# Fitting a minibinder to an ABM domain

The binder covers a patch of the ABM domain-containing protein from Meira miltonrushii where helices and strands enclose a largely hydrophobic pocket. The patch continues across a short helix and loop near the target's N-terminus. Every structure and every effect on binding described here comes from computation, with no experiment behind it.

Target sequence: MSLGPNFLGKTPGPDSGPFSAVANITAKSESDLKEIMPLLLAVQKNANSNNEPDCTEYKVIQAHDDPLAIVVYEQYNSADALSFHYNQEDFQKFAKAAGEKTSVAHLRFYKHITQ

Starting binder, 81 residues: SYDLEEVDYAELSPEEKREVLRQAAELLEEALEEAERTGDVIYLPYFQQRVSGAAQDPKFREDFKKVVGEEKAKVLKTPWV

Predicted starting complex, target first:
Amino acid sequence: MSLGPNFLGKTPGPDSGPFSAVANITAKSESDLKEIMPLLLAVQKNANSNNEPDCTEYKVIQAHDDPLAIVVYEQYNSADALSFHYNQEDFQKFAKAAGEKTSVAHLRFYKHITQ
Amino acid sequence: SYDLEEVDYAELSPEEKREVLRQAAELLEEALEEAERTGDVIYLPYFQQRVSGAAQDPKFREDFKKVVGEEKAKVLKTPWV
């Protein structure tokens, strides 16, 4: 994997060790959420399985005060693991279905604070 | 240049907004070129994160669509979970 100058040092690179991602999405409606949630849970199941050995955490959580607001907390051993995750069939199905059913999509990558 | 991860688009003058949009469009074109060259989709969620501050504002999202077109602006909406 190669990064351009506007991404180098600002996102996980080829030499990055373990890092986290926090994805924040909001469904446009309750019916939209009901349609995409099973697909998202399939992504979660695959990410936590031996199919993604370098995805070390994947947890879908819902805001206590807004049933439409969803966060996914994710951990990967490397940028290659993240790329592998985005190429999984279950992710592709979710992304295709959810693209027009969410009003908010926000993603941030976090370095782990080490001793 | 602007820090697109942190900028408060609503507080910008019209001229500052135009520059933010130009920088975001340039960054999107770089991400699309890298994705095509490498075959790796990861540059698209990387772009989304890099503009995330500006993109929190619905007005930025409307303006960006006018600058890059509806199809390319969909990259702001993809839920990269």

The binder's first helix lies against target N6 and F7, and its second reaches target Y86, L107 and F109. Its C-terminal tail enters the pocket. Each variant edits the running best, which at first is the starting binder.

## The helices and their polar neighbours

Problem 1. Is A31G, in the binder's first helix, predicted to help or hurt binding?

Solution. Neither, so the starting design stays. Alanine rests against target F7, while glycine has no stable partner. The binder shifts: its E6 and L27 lose their contacts, its D40 gains a hydrogen bond to target N87, and its V41 meets target Y86. Gains may offset losses.

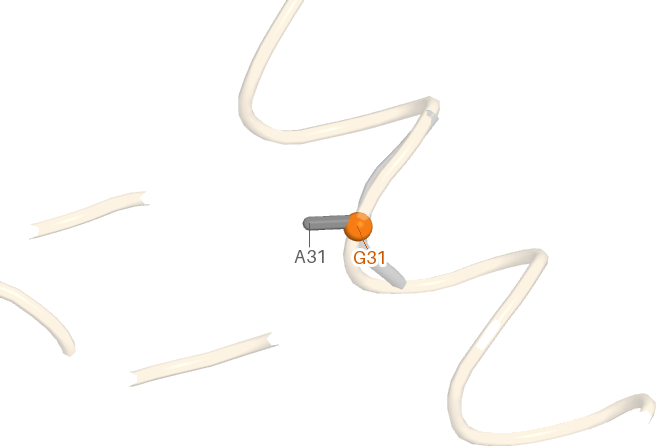
A31G, with the old binder overlaid on the new pose, shows the old side chain in gray and the new in orange, with no target residue (blue in other close-ups) near enough to draw. Only one of the repeated predictions is pictured each time, with dashes for its possible hydrogen bonds; the description keeps to bonds found in a majority of the models.

Problem 2. Are E6D, in the N-terminal loop, and K77R, in the fourth helix, expected to increase affinity?

Solution. No change is expected, and neither is kept. The shorter aspartate loses the salt bridge to target R108. Arginine preserves the bridge to target E100 and adds contacts with target N6 and G99, without net benefit for the pair.

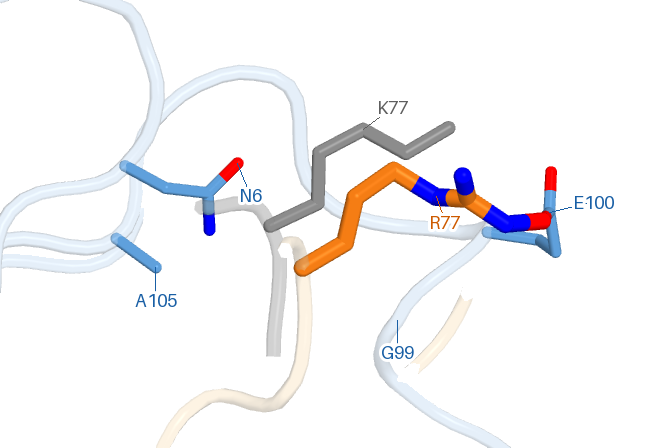
K77R beside target N6, G99, E100 and A105.

Problem 3. If you tried R37L and R50K, in the first and second helices, what would you anticipate?

Solution. Essentially no predicted change, so both are dropped. Binder R37 only grazes target S2, but R50 hydrogen-bonds to the target's N6 backbone and lies against its F7, K10 and T11. Neither replacement holds a contact, suggesting that these interactions are dispensable.

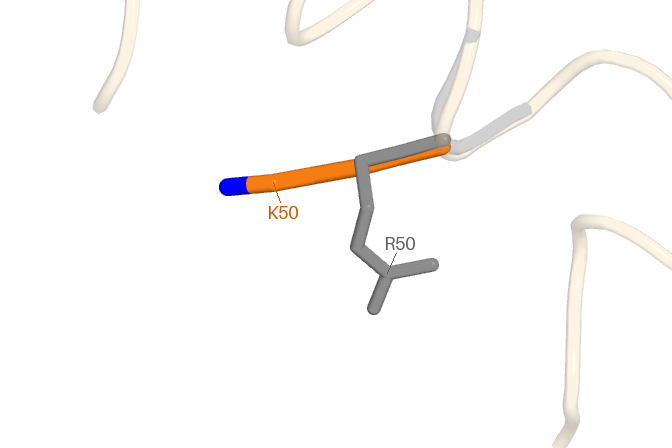
R50K, with the old binder overlaid on the new pose and no target residue in range.

Problem 4. If K77E were adopted, would it be worth keeping?

Solution. Not especially; predicted binding barely changes, and lysine stays. Reversing the charge removes both the salt bridge to target E100 and a possible repulsion from target K28. The two effects may cancel, or both may be small.

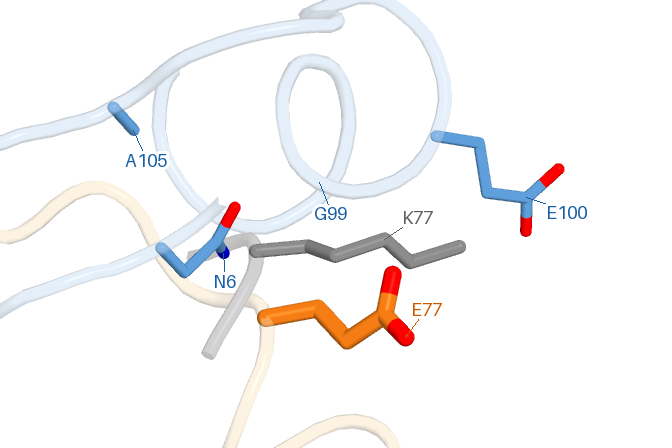
K77E near target N6, G99, E100 and A105.

## The pocket and the flanking surfaces

Problem 5. Up, down or flat: how does P79M, in the tail, affect predicted binding?

Solution. Down, so proline stays. Methionine retains proline's contacts with target F94 and A98 and also reaches target I25, T102 and A105. The extra contacts do not explain the decline; perhaps proline's rigid ring helps shape the tail.

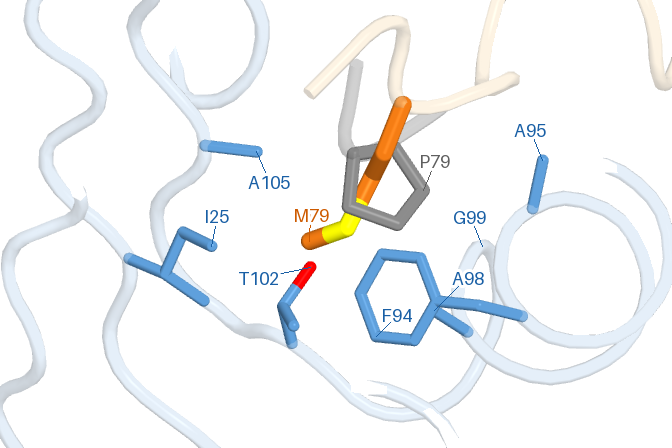
P79M among target I25, F94, A98, T102 and A105.

Problem 6. Classify the variant with R37P and K77A as affinity-enhancing, affinity-reducing or neutral.

Solution. It is predicted to be affinity-reducing and is discarded. Alanine loses the bridge to target E100, and proline loses a glancing contact with target S2. Since K77E gives up that bridge harmlessly, proline's disruption of the first helix is the likelier cause, though neither edit is tested alone.

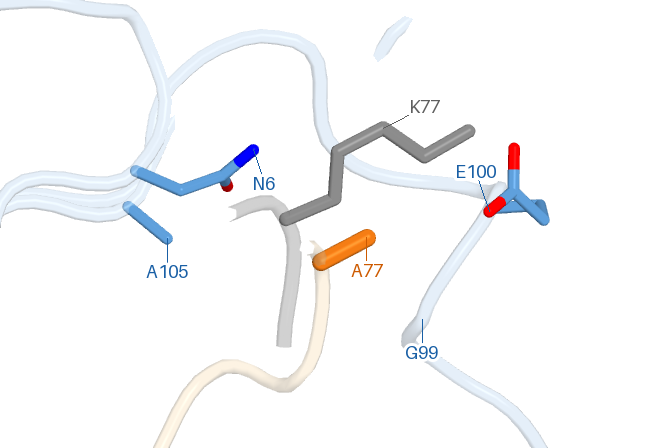
K77A near target N6, G99, E100 and A105.

Problem 7. Does L76Y, in the fourth helix, help or hurt modelled binding?

Solution. It hurts, so leucine stays. Leucine brushes target A105, whereas tyrosine makes a backbone hydrogen bond with target N6 in a shifted pose. These contacts offer no clear reason for the decline.

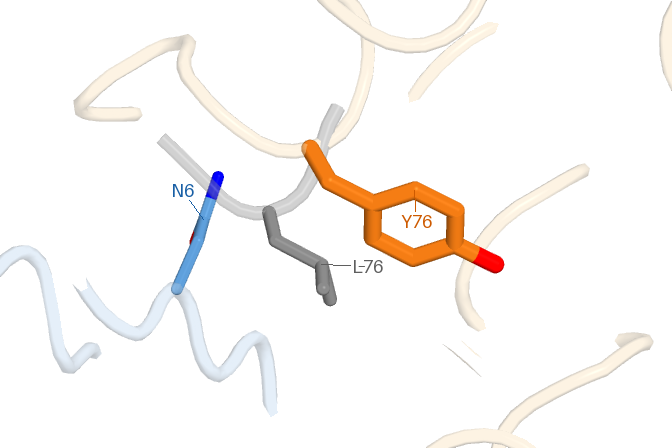
L76Y beside target N6.

Problem 8. Are E30V and Q49E, in the first and second helices, expected to increase affinity?

Solution. No change is expected, and neither is retained. Valine gives up glutamate's contacts with target N6 and F7. Binder position 49 leaves target L107 and F109 to lie against target K10 and hydrogen-bond with T11, plausibly an even trade overall.

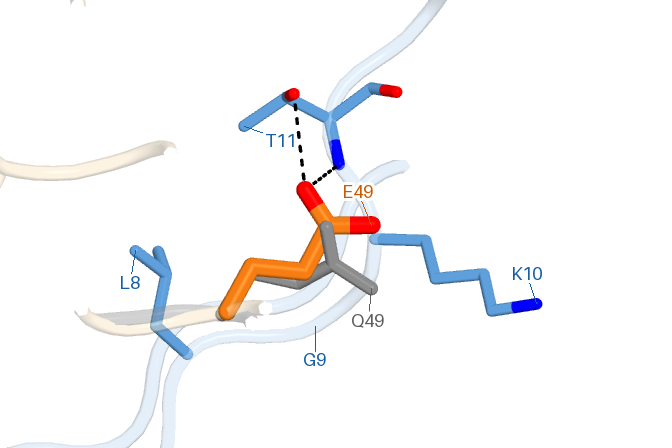
Q49E near target L8, G9, K10 and T11, with the old binder overlaid on the new pose.

Problem 9. What would you anticipate from L27Y, in the first helix, together with K77L?

Solution. Essentially no change in computed binding, so the running best stands. Tyrosine loses the packing against target N6 and F7, while the new leucine touches target G99 instead of pairing with E100. Binder position 77 appears not to need a charge.

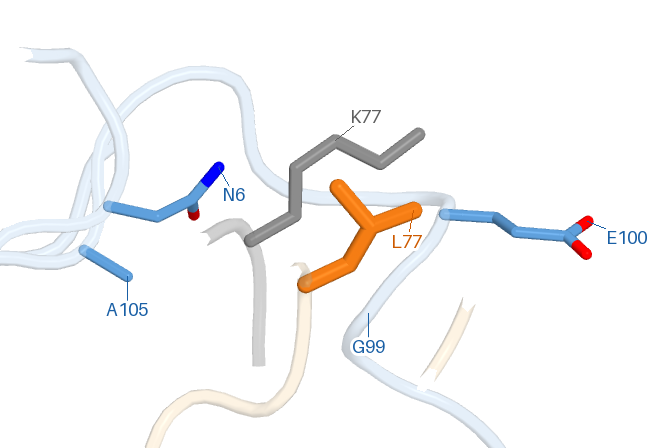
K77L beside target N6, G99, E100 and A105.

Problem 10. Would T78F, in the tail, be worth keeping?

Solution. No, predicted binding declines. Threonine skims target A105, and phenylalanine only skims target A95 and K96. The large ring finds no snug site and may disturb the tail's path.

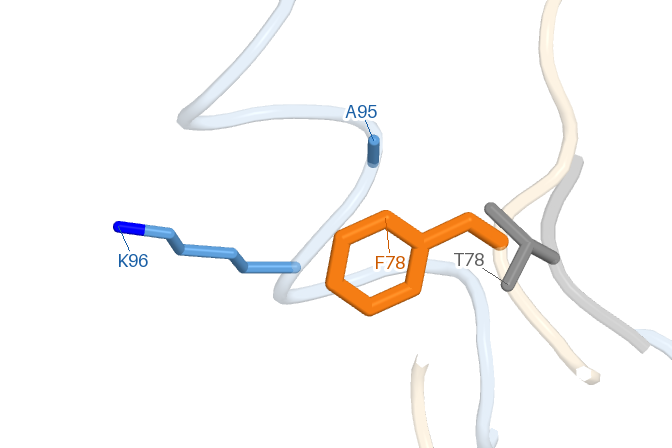
T78F near target A95 and K96.

Problem 11. Up, down or flat: how does V81K, at the binder's C-terminus, affect predicted binding?

Solution. Sharply down, so valine stays. Valine nestles among target A23, I25, L40, V72, F91 and F94, while its backbone hydrogen-bonds to target Y58 and H85. With lysine, the binder cannot be placed reliably. A long, charged side chain probably cannot settle in this oily pocket.

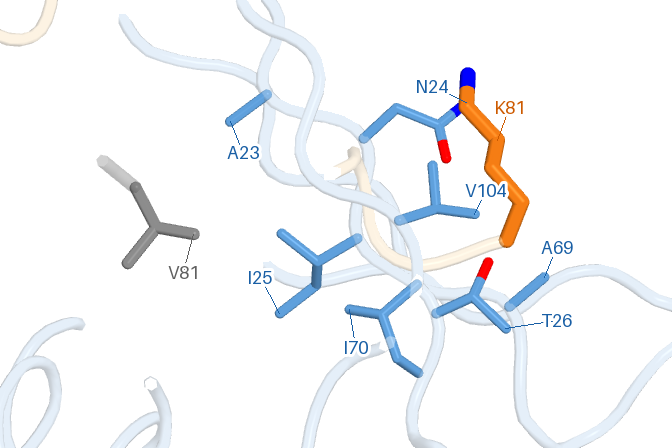
V81K overlaid on the earlier design's pose, near target A23, I25, I70 and V104.

## The second helix and the target's strand

Problem 12. Classify Q48H, in the second helix, as affinity-enhancing, affinity-reducing or neutral.

Solution. It is predicted to be affinity-enhancing and becomes the running best. Glutamine only brushes target A105, H106 and L107. Histidine rests on A105 and hydrogen-bonds to its backbone, and binder Q56 and R61 also engage this strand. The stiffer ring may present its polar group more effectively.

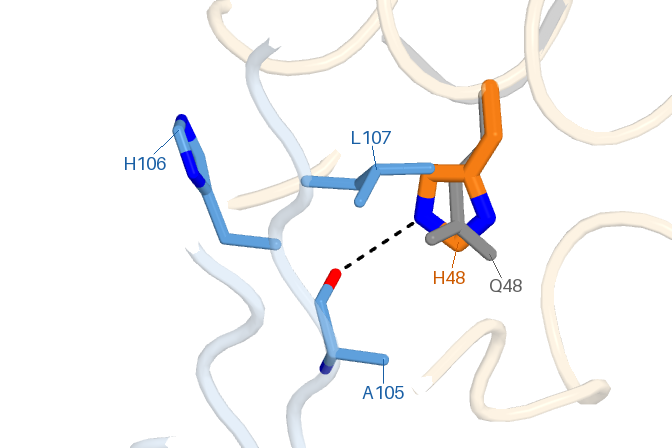
Q48H beside target A105, H106 and L107.

Problem 13. Is P45M, in the same helix, predicted to help or hurt?

Solution. It helps, and joins Q48H in the running best. Proline contacts target Y86, whereas methionine spans target T11, Y86, L107 and F109. Its flexible, nonpolar chain probably fills space that proline leaves open, and it may suit the helix better. Binder E5 and E6 now engage target K10, although hydrogen bonds to target S2 and N6 are lost.

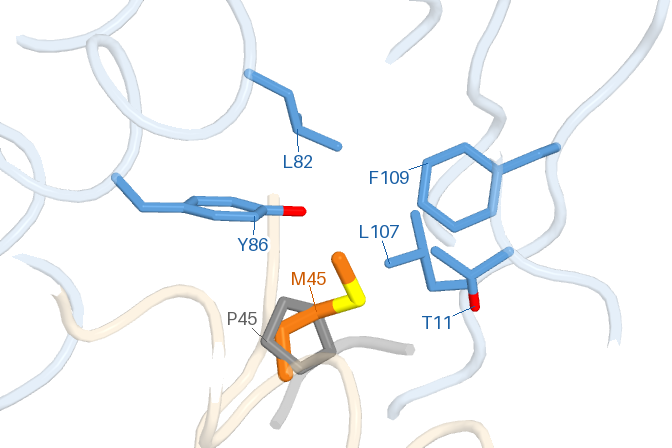
P45M among target T11, L82, Y86, L107 and F109.

## The edges of the interface

Problem 14. Is E5D, in the N-terminal loop, expected to increase affinity?

Solution. No change is expected, so glutamate stays. Glutamate lies against target K10 and hydrogen-bonds to its backbone, while the shorter aspartate merely grazes target G9 and K10. That bond seems to contribute little.

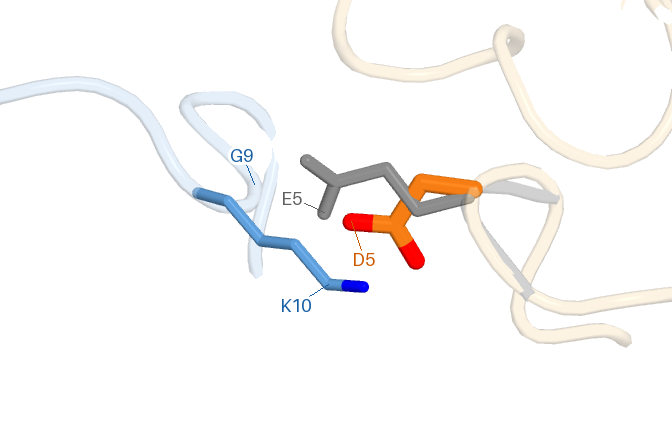
E5D near target G9 and K10.

Problem 15. If you tried E30F with D40L, in the loop between the first two helices, what would you anticipate?

Solution. A predicted improvement, and both are carried forward. Binder E30, by now only brushing target L3, becomes a ring resting on target F7. Leucine forfeits aspartate's hydrogen bonds to target S83 and N87, but binder G39 and V41 gain contacts with N87. Aromatic packing, a resettled loop or both could be responsible.

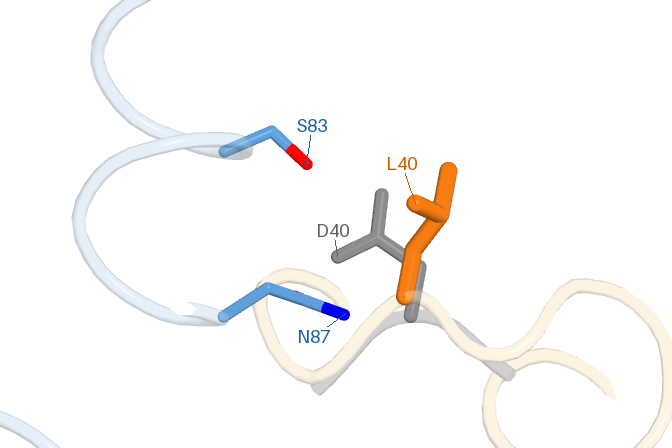
D40L beside target S83 and N87.

Problem 16. Would E5D be worth keeping in this new running best?

Solution. Not especially; predicted binding barely moves, and it is dropped. The hydrogen bond to the target's K10 backbone again disappears, while binder Q49 gains a contact with target T11.

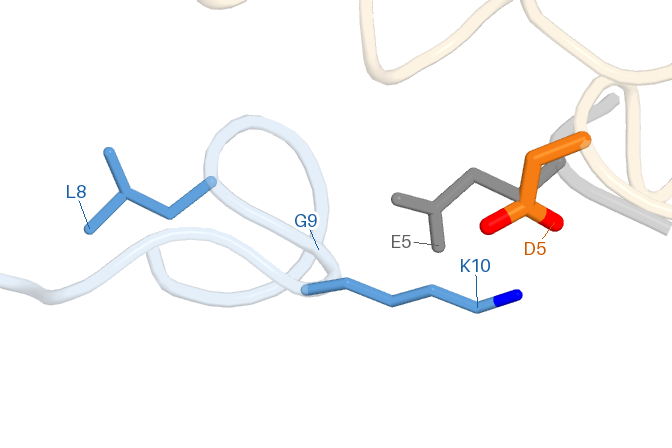
E5D near target L8, G9 and K10.

Problem 17. Up, down or flat: how does E5D with V75I, in the fourth helix, affect modelled binding?

Solution. Flat, so neither is kept. Aspartate touches target K10 without the hydrogen bond. Neither valine nor isoleucine at binder position 75 has a lasting partner on the target, so the added bulk probably goes unused.

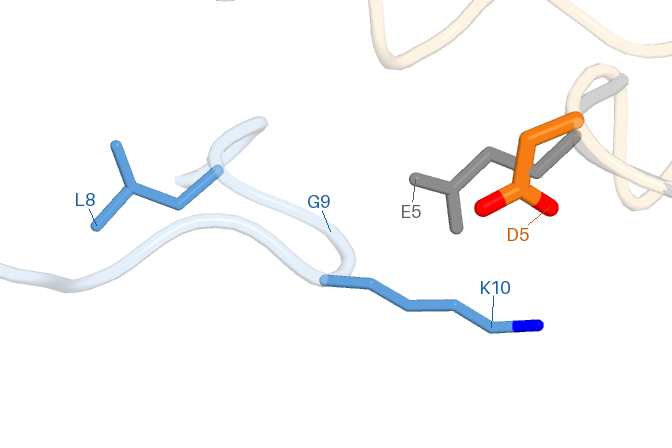
E5D beside target L8, G9 and K10.

Problem 18. Classify R50G, in the second helix, as affinity-enhancing, affinity-reducing or neutral.

Solution. It is predicted to be neutral, and arginine stays. Glycine loses the hydrogen bond to the target's N6 backbone and most of the contact with its F7, while binder F30 moves from target F7 to S2. As with R50K, the arginine looks dispensable.

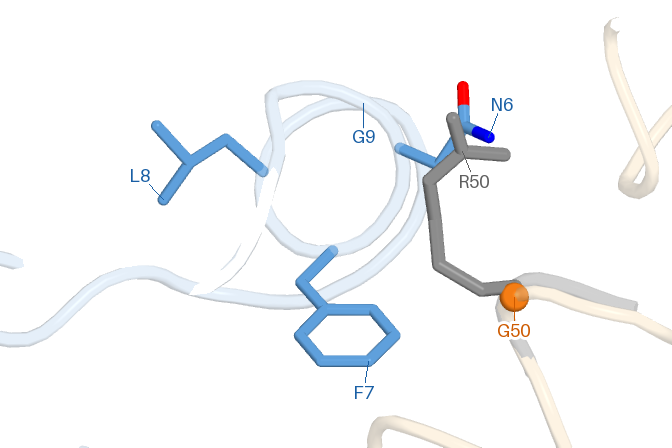
R50G near target N6, F7, L8 and G9.

## The interface as a whole

The best design carries E30F, D40L, P45M and Q48H. It is predicted to bind far better than the starting design, with a confidently modelled interface.

Final sequence: SYDLEEVDYAELSPEEKREVLRQAAELLEFALEEAERTGLVIYLMYFHQRVSGAAQDPKFREDFKKVVGEEKAKVLKTPWV

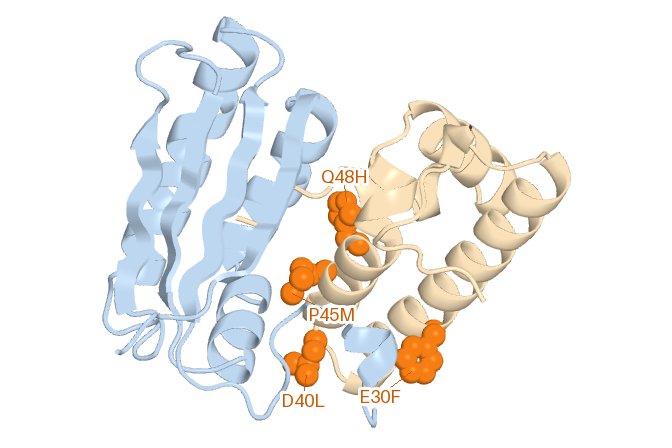
The final complex, with the target pale blue, the binder pale orange and side chains that differ from the start as orange spheres.

The predictions favor a tail that seats a compact hydrophobic residue, binder V81, in the pocket. Binder W80 supports it against target Y86 and F91, and a rigid P79 lies against target F94 and A98.

Along the second helix, they favor a long nonpolar side chain at binder position 45, reaching from target Y86 to L107 and F109. Histidine is favored at position 48, although its contact with target A105 is not among the final model's firm ones. An aromatic residue at binder position 30, facing target F7, and leucine at 40 are supported only as a pair.

Charged contacts from binder positions 5, 6, 50 and 77 appear to matter little. The predictions argue against methionine at 79, large aromatics at 76 and 78, probably proline at 37, and above all lysine in place of the valine that fills the pocket.